Designing an antibody Fv against a ribonuclease P protein

The site posed a mixed chemical problem: lysines and arginines, with flexible hydrocarbon stems and charged tips, lay beside strands bearing nonpolar side chains. A binder had to accommodate both while compensating for the water it displaced from polar groups. The target was the protein component of ribonuclease P from Lactobacillales. Every structure and binding effect described here was predicted by computation, not measured.

Target sequence: MKKSYRVKSEKDFQALFSKGKSYANRKFVIYRLAKEQPHYRLGLSVSKKLGNAVTRNLIKRRLRHIVMALDLKDCHHDIVIIARKGVEGLTYQEMKSNLIHVLKIADLL

Starting design: VH: QVQLKESGPGLVAPSQSLSITCTVSGFSLTSHYVNWIRQPPGKGLEWLGMITSDGGTAYNSALKSRLSITKDNSKSQVFLKMNSLQTDDTARYYCARTHGEDGPSFPLDYWGQGTLVTVSA VL: DIQMTQTTSSLSASLGDRVTISCRASHDVFEDLNWYQQKPDGTLKLLIYYASNLYSGVPSRFSGSGSGTDYSLTISNLEQEDVATYFCQQDFTDEDTFGGGTKLEIK

In silico complex, binder last:
């Protein structure tokens, strides 16, 4: 995923958590915040409680791959996806199904 | 039977290090997480940190520079180390298990009885 | 950093009463909210997890409710063995935080 598509600054994360709208299912929480920008930006939060660095990095790579495959072409939001307990035990297809579900709840898909 | 038991030094001098061992039985450290919590006398509960089944750790950010949690899966032991003790580190120290694989969230379903650690000159 | 507030530090009630203990989070915790009982001897037990799920072996007179930032524990038909301090705890973030506790006494 291109660096321009990533939420990186502490300020931008804090704006999402304080001003953004939140949506959840049992596996994910989504924060979204509308921005004056040409495309979406994605932040991922994978708790240290889900596992070691290898496990967390695998989850992050899979989530980025799923979001890129969904091609959110008309989205201009900053988005943070927060992985909840149980994500560490999902297959790729289960992870994708749960993410699609919460993205639809969040009106992003 | 799920059990956790803390074993610690009782009395420790200021500026020294604390080492407490949590010995577990009735479950594997490769399938469940273990947390450390303390309670100063007459006060509430403070989460210190935890170690996951695969060895990942998370810590209370206010104490992170002084804390280390490790484990030995084969001995069914989890270790808490805390450096640079002060008198306000006097507390009862508990270890507790995170609920297993099918539960939502990270509740602490079994607790040890706790061990009192007094930091005094 | 999520602050958990239990504004009532102690309460007294009679046997058979229904009591409600409140817990407020500084931010939404998405029902990642647990309740614990600490007996006077210091022993701790899980009562409720994920805001409203009764833990196995806990009497049905205990129930949890709430969402967003506002949660509560209800004890119906109060019994002598319910003399304890009750703590809420969020586990949504990397750092678990507990409420300050509510001590329940029987008149």
């Amino acid at each position: 995923m291109k660096k321009s598509y990533r939420v990186k600054s502490e300020k931008d994360f804090q704006a999402l958590f304080s001003k953004g709208k939140s949506y959840a299912n049992r596996k994910f929480v989504i924060y979204r915040l509308a921005k004056e920008q040409p495309h979406y930006r994605l932040g991922l939060s994978v708790s240290k409680k889900l596992g070691n660095a290898v496990t967390r990095n695998l989850i992050k790579r899979r989530l980025r791959h799923i979001v890129m495959a969904l091609d959110l072409k008309d989205c201009h939001h900053d988005i943070v996806i927060i992985a909840r307990k149980g994500v560490e035990g999902l297959t790729y297809q289960e992870m994708k199904s749960n993410l699609i579900h919460v993205l639809k709840i969040a009106d992003l898909l | 039977q799920v059990q956790l038991k803390e074993s610690g030094p009782g009395l420790v001098a200021p500026s020294q290090s604390l080492s407490i061992t949590c010995t577990v039985s009735g479950f594997s450290l490769t399938s469940h997480y273990v947390n450390w919590i303390r309670q100063p006398p007459g006060k509430g509960l403070e989460w210190l940190g935890m170690i996951t089944s695969d060895g990942g750790t998370a810590y209370n950010s206010a104490l992170k520079s002084r804390l280390s949690i490790t484990k030995d899966n084969s001995k069914s032991q989890v270790f808490l180390k805390m450096n640079s003790l002060q008198t306000d580190d006097t507390a009862r120290y508990y270890c507790a298990r995170t609920h297993g694989e099918d539960g939502p969230s990270f509740p602490l379903d079994y607790w040890g009885q706790g061990t009192l650690v007094t930091v005094s000159a | 950093d999520i602050q958990m507030t239990q504004t009532t530090s102690s309460l007294s009630a009679s046997l058979g009463d229904r009591v409600t203990i409140s817990c407020r989070a500084s931010h939404d915790v998405f029902e990642d909210l647990n309740w614990y009982q600490q007996k006077p001897d210091g022993t701790l037990k899980l009562l409720i997890y994920y805001a409203s799920n009764l833990y196995s072996g806990v009497p049905s007179r205990f129930s949890g409710s709430g969402s967003g930032t506002d949660y509560s524990l209800t004890i119906s038909n109060l019994e002598q063995e319910d003399v304890a301090t009750y703590f809420c705890q969020q586990d949504f973030t990397d750092e678990d935080t507990f409420g300050g506790g509510t001590k329940l006494e029987i008149k």

Numbering runs sequentially along each chain, without an antibody numbering scheme. Binder residues are marked VH (heavy chain) or VL (light chain). Each variant was built on and compared with the best design so far, called the reference.

1. VL Phe92 to Leu, within CDR-L3, was predicted to disfavor binding. The phenylalanine had rested against target Val29 and Ile82, whereas leucine made no lasting contact. VL Phe30 also lost target Tyr31, and VH Thr52 lost target Gly51. The smaller side chain probably could not reach across the nonpolar patch, and the starting design remained the reference.

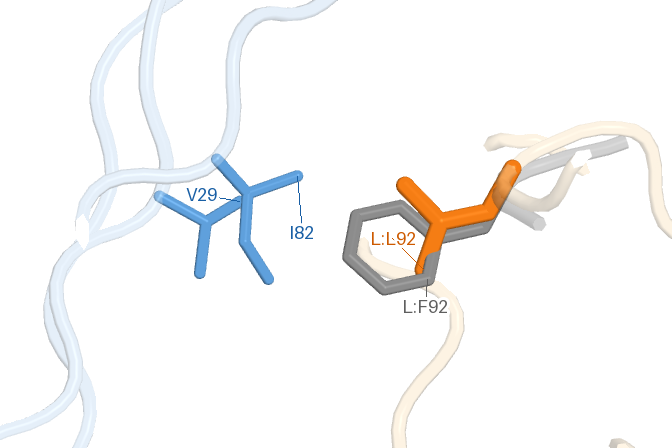
VL Phe92 (gray) to Leu (orange), with target Val29 and Ile82 in blue. Each close-up shows one of several predicted models, with close polar atoms joined by dashes; the text follows the consensus of the predictions, so the two can differ.

2. VH Tyr33 to His rendered the binder more potent in the prediction. In CDR-H1, tyrosine had only grazed target Lys49, Leu50 and Glu88, while histidine hydrogen-bonded to the Lys49 backbone. The compact ring apparently placed a nitrogen where it could turn a loose approach into a specific bond. This variant became the reference.

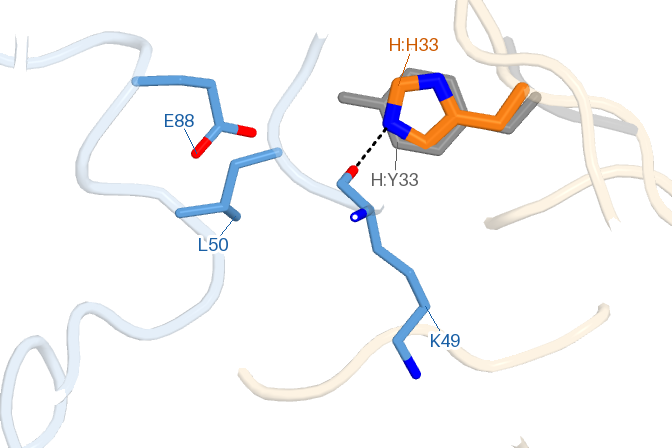
VH Tyr33 to His, with target Lys49, Leu50 and Glu88.

3. For predicted binding, VH Phe106 to Asp was detrimental. This CDR-H3 ring had lain against target Lys49, Leu50 and Lys85. Aspartate kept only the Lys85 contact, and the backbone hydrogen bonds from VH His99 and Ser105 to that lysine disappeared. An acid might seem natural among lysines, but this position appeared to need nonpolar surface against their stems. Phenylalanine stayed.

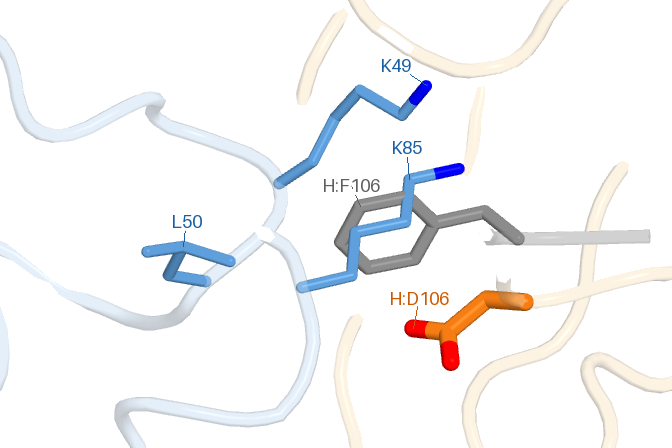
VH Phe106 to Asp, with target Lys49, Leu50 and Lys85.

4. The computed verdict on VL Thr93 to Gly was inconsequential. This CDR-L3 residue hydrogen-bonded to target Lys49 through its backbone, which glycine could also do. Elsewhere, VH His33 switched its bond from target Lys49 to Glu88, and VH His99 and Ser105 lost theirs to target Lys85. New packing of VH Ala58 against target Lys49 and VL Asp91 against target Lys85 may have compensated. The reference kept threonine.

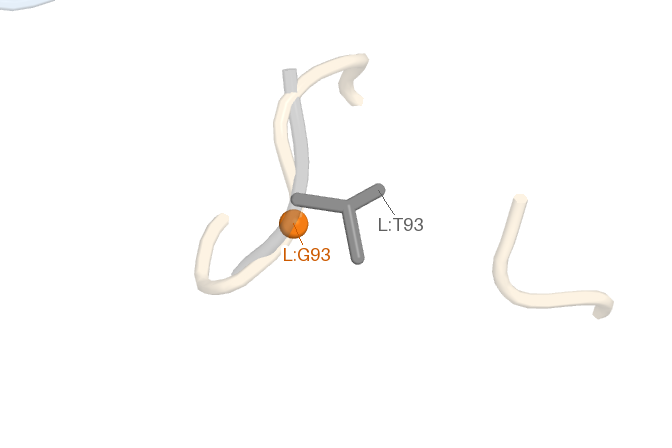
VL Thr93 to Gly, with no target residue near enough to draw.

5. VL Phe30 to Leu, within CDR-L1, strongly disfavored modelled binding. Phenylalanine had covered target Ser22, Val29 and Tyr31 while its backbone hydrogen-bonded to target Arg84. The leucine variant could not be placed reliably on the target, leaving no new contacts to interpret. It was dropped, and its result suggested that nonpolar character alone was insufficient here.

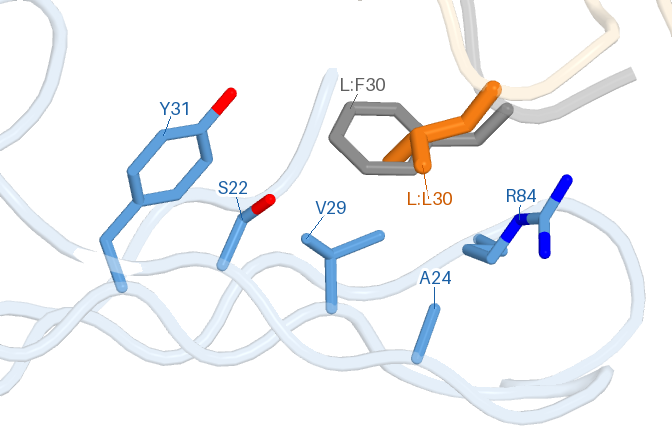
VL Phe30 to Leu, with target Ser22, Ala24, Val29, Tyr31 and Arg84.

6. VL Phe30 to Trp was predicted to render the binder far less potent. Tryptophan retained target Ser22, Val29 and the backbone bond to Arg84, and reached target Tyr23 and Ala24, but gave up Tyr31. The larger ring system probably fitted poorly despite its wider reach, and it was not kept.

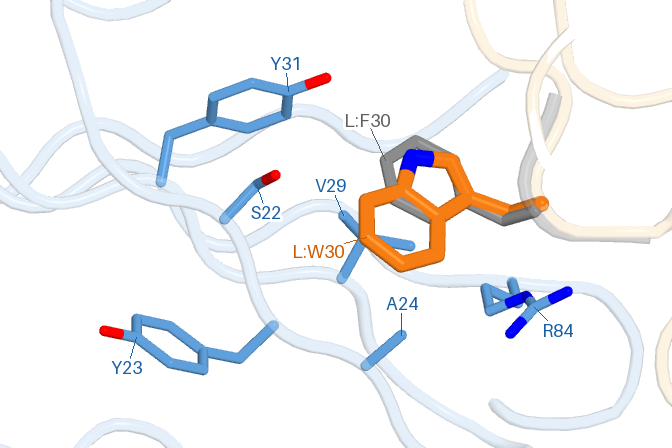
VL Phe30 to Trp, with target Ser22, Tyr23, Ala24, Val29, Tyr31 and Arg84.

7. For computed binding, VL Phe30 to His was roughly neutral. Histidine kept the packing against target Val29 and the backbone bond to Arg84, lost Ser22, and now met Tyr31 through a hydrogen bond. Meanwhile VL Asp94 gained packing against target Lys48, and VL Phe92 lost target Ile82. A small, flat ring seemed acceptable even when polar, but the reference was unchanged.

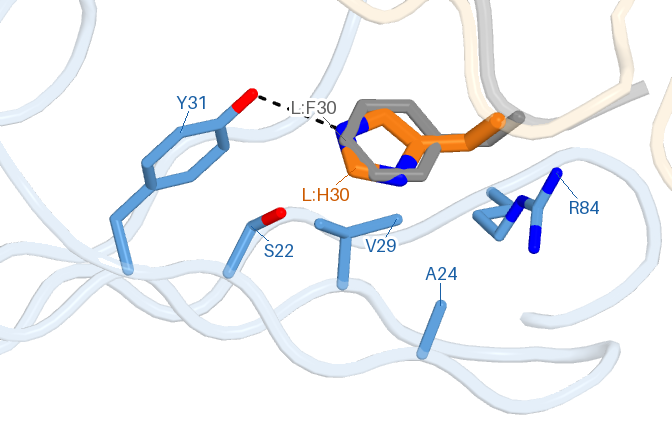
VL Phe30 to His, with target Ser22, Ala24, Val29, Tyr31 and Arg84.

8. VL Phe92 to Leu was assessed again, now alongside VH His33, and the predicted verdict was strongly detrimental. Leucine merely brushed target Val29 and missed Ile82. The heavy chain's contacts shifted too: VH Thr52 left target Lys49 and Gly51 for Lys48, and VH Asp54 lost Gly51. New contacts from VH His33 to target Lys49 and VH Thr57 to target Lys48 evidently did not compensate. The ring, which may have steadied the whole interface, was retained.

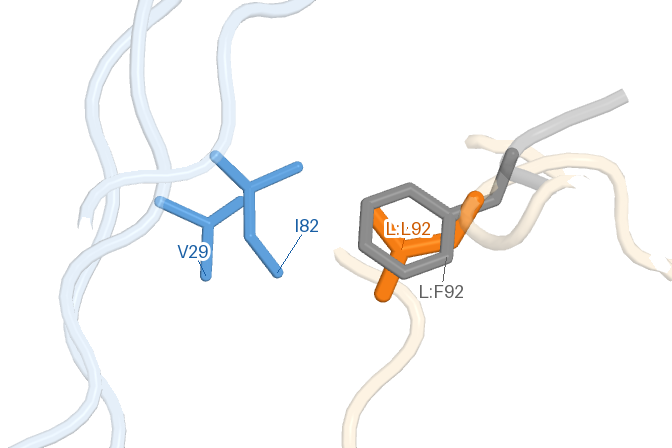
VL Phe92 to Leu, beside target Val29 and Ile82.

9. VL Phe30 to Tyr disfavored binding in the model. Tyrosine hydrogen-bonded to target Ser22 and Tyr31 where phenylalanine had packed against them, touched target Ala24 and Val29, and preserved the backbone bond to Arg84. The new bonds may not have repaid the cost of accommodating a hydroxyl and stripping away its water. The reference stood.

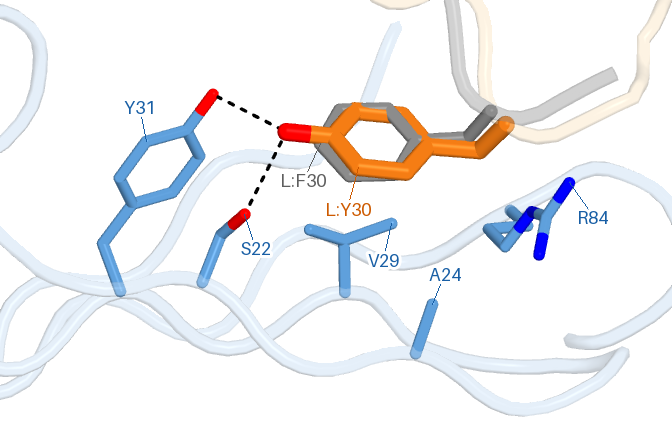
VL Phe30 to Tyr, with target Ser22, Ala24, Val29, Tyr31 and Arg84.

10. VL Phe30 to Ser left the binder with much lower predicted potency. Packing against target Ser22, Val29 and Tyr31 vanished, leaving only the backbone bond to Arg84. VL Asp91 and Thr93 also lost their backbone bonds to target Lys49, suggesting that the ring helped hold CDR-L3 against the target. The variant was set aside.

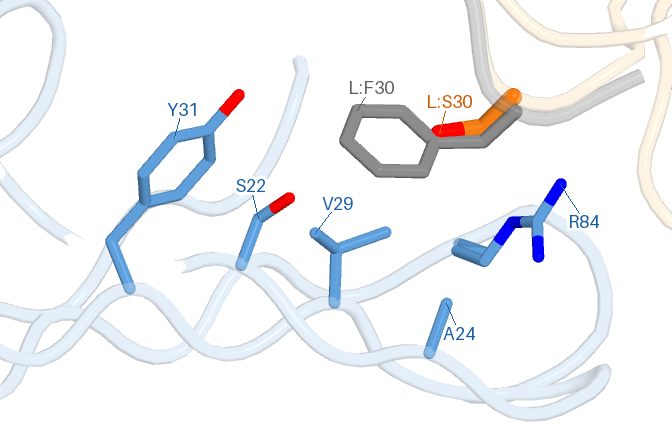
VL Phe30 to Ser, with target Ser22, Ala24, Val29, Tyr31 and Arg84.

11. For modelled binding, VL Asp32 to Ser was beneficial. In CDR-L1, a salt bridge to target Arg84 gave way to a hydrogen bond with the same residue. That exchange alone did not explain the gain, although a neutral hydroxyl generally costs less to remove from water than a carboxylate. This variant, still carrying VH His33, became the reference.

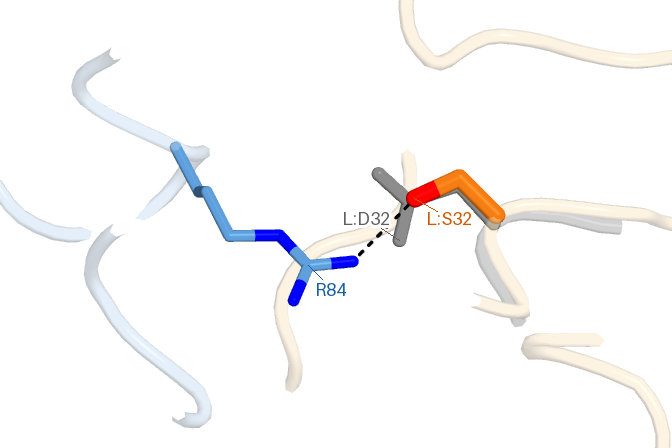
VL Asp32 to Ser, with target Arg84.

12. VL Phe92 to Ser drew a strongly detrimental computed verdict. Phenylalanine had spanned target Val29 and Ile82, and with serine no trustworthy bound arrangement emerged. A short polar group presumably could not cover that patch, consistent with the leucine results. The substitution was discarded.

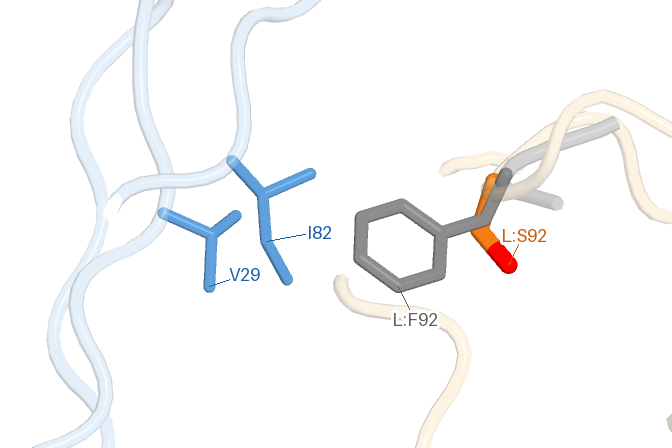
VL Phe92 to Ser, laid onto the earlier design's pose, with target Val29 and Ile82.

13. VH Phe106 to Leu, within CDR-H3, was predicted to disfavor binding strongly. In this reference the ring lay against target Lys49 and Lys85, but the variant's placement was too uncertain to assign contacts. Taken with the aspartate result, this suggested that a broad aromatic face mattered beyond simple hydrophobicity. Phenylalanine was kept.

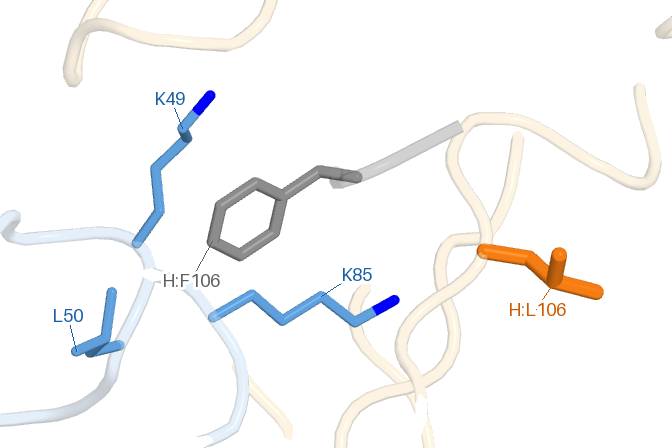
VH Phe106 to Leu, laid onto the earlier design's pose, with target Lys49, Leu50 and Lys85.

14. VH Gly56 to Trp rendered the binder less potent in the model. The CDR-H2 glycine had only skimmed target Gly51 and Asn52, while tryptophan leaned on target Ala53. VH His33 gained packing against target Lys49 and VH Thr57 a backbone bond to target Lys48, but VH Thr52 lost target Lys49 and Gly51, and VH Asp54 lost Gly51. The added bulk probably displaced the loop, and glycine stayed.

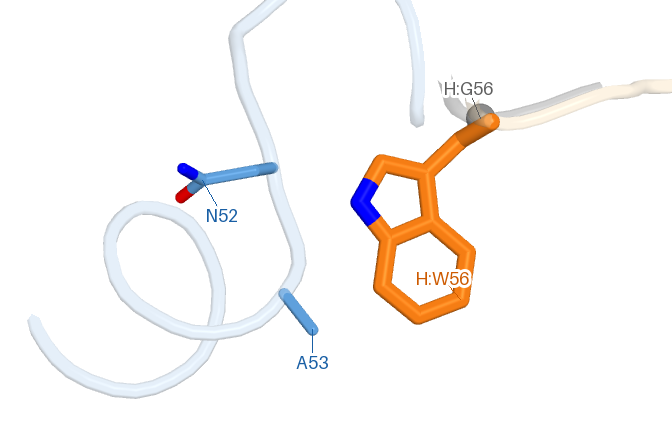
VH Gly56 to Trp, with the old binder laid onto the new pose beside target Asn52 and Ala53.

15. For predicted binding, VL Phe30 to Tyr, now alongside VL Ser32, was again detrimental. Tyrosine hydrogen-bonded to target Ser22 and Tyr31, packed against Ser22 and Val29, and kept the backbone bond to Arg84. As before, packing against target Tyr31 was lost, and the hydroxyl's bonds seemed a poor exchange. The reference did not change.

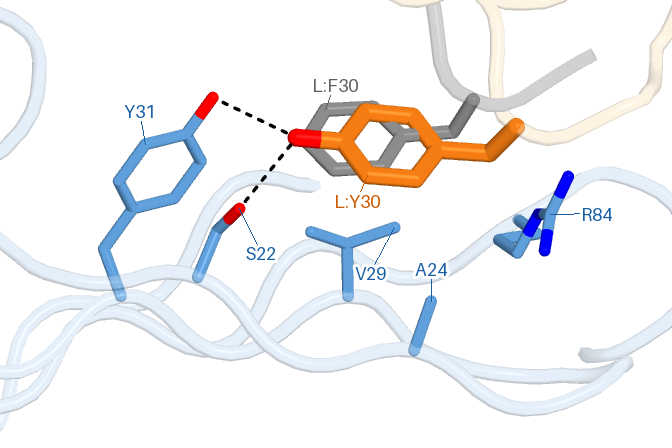
VL Phe30 to Tyr, beside target Ser22, Ala24, Val29, Tyr31 and Arg84.

The best design overall combined VH Tyr33 to His with VL Asp32 to Ser. It was predicted to bind better than the starting design, and its interface was modelled with confidence.

Final design: VH: QVQLKESGPGLVAPSQSLSITCTVSGFSLTSHHVNWIRQPPGKGLEWLGMITSDGGTAYNSALKSRLSITKDNSKSQVFLKMNSLQTDDTARYYCARTHGEDGPSFPLDYWGQGTLVTVSA VL: DIQMTQTTSSLSASLGDRVTISCRASHDVFESLNWYQQKPDGTLKLLIYYASNLYSGVPSRFSGSGSGTDYSLTISNLEQEDVATYFCQQDFTDEDTFGGGTKLEIK

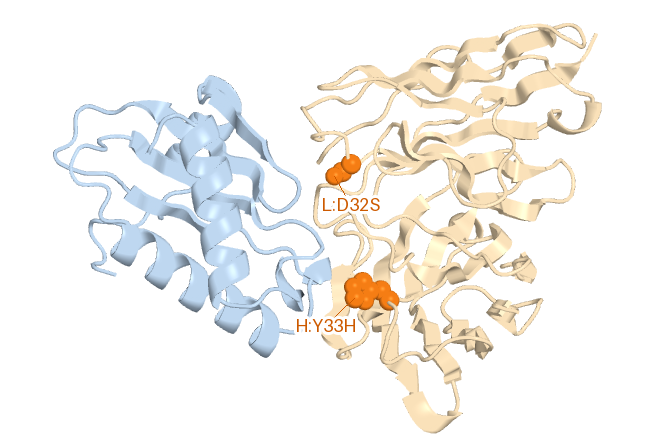
The whole final complex, with the target pale blue, the binder pale orange and the side chains changed from the start as orange spheres.

The predictions favored an interface carried by aromatic rings: phenylalanine at VL 92 over target Val29 and Ile82, at VH 106 against target Lys49 and Lys85, and at VL 30 over target Ser22, Val29 and Tyr31, where histidine did about as well. Around these they favored compact hydrogen-bonding side chains, namely VH His33 for the target Lys49 backbone and VL Ser32 for target Arg84. VH Asp54, VL Asp94 and VL Asp96 supplied further polar contacts, though these positions were never varied. The predictions argued against replacing the phenylalanines with nonaromatic residues, enlarging the ring at VL 30, crowding VH 56, or assuming that a basic target residue was always best met by an acid.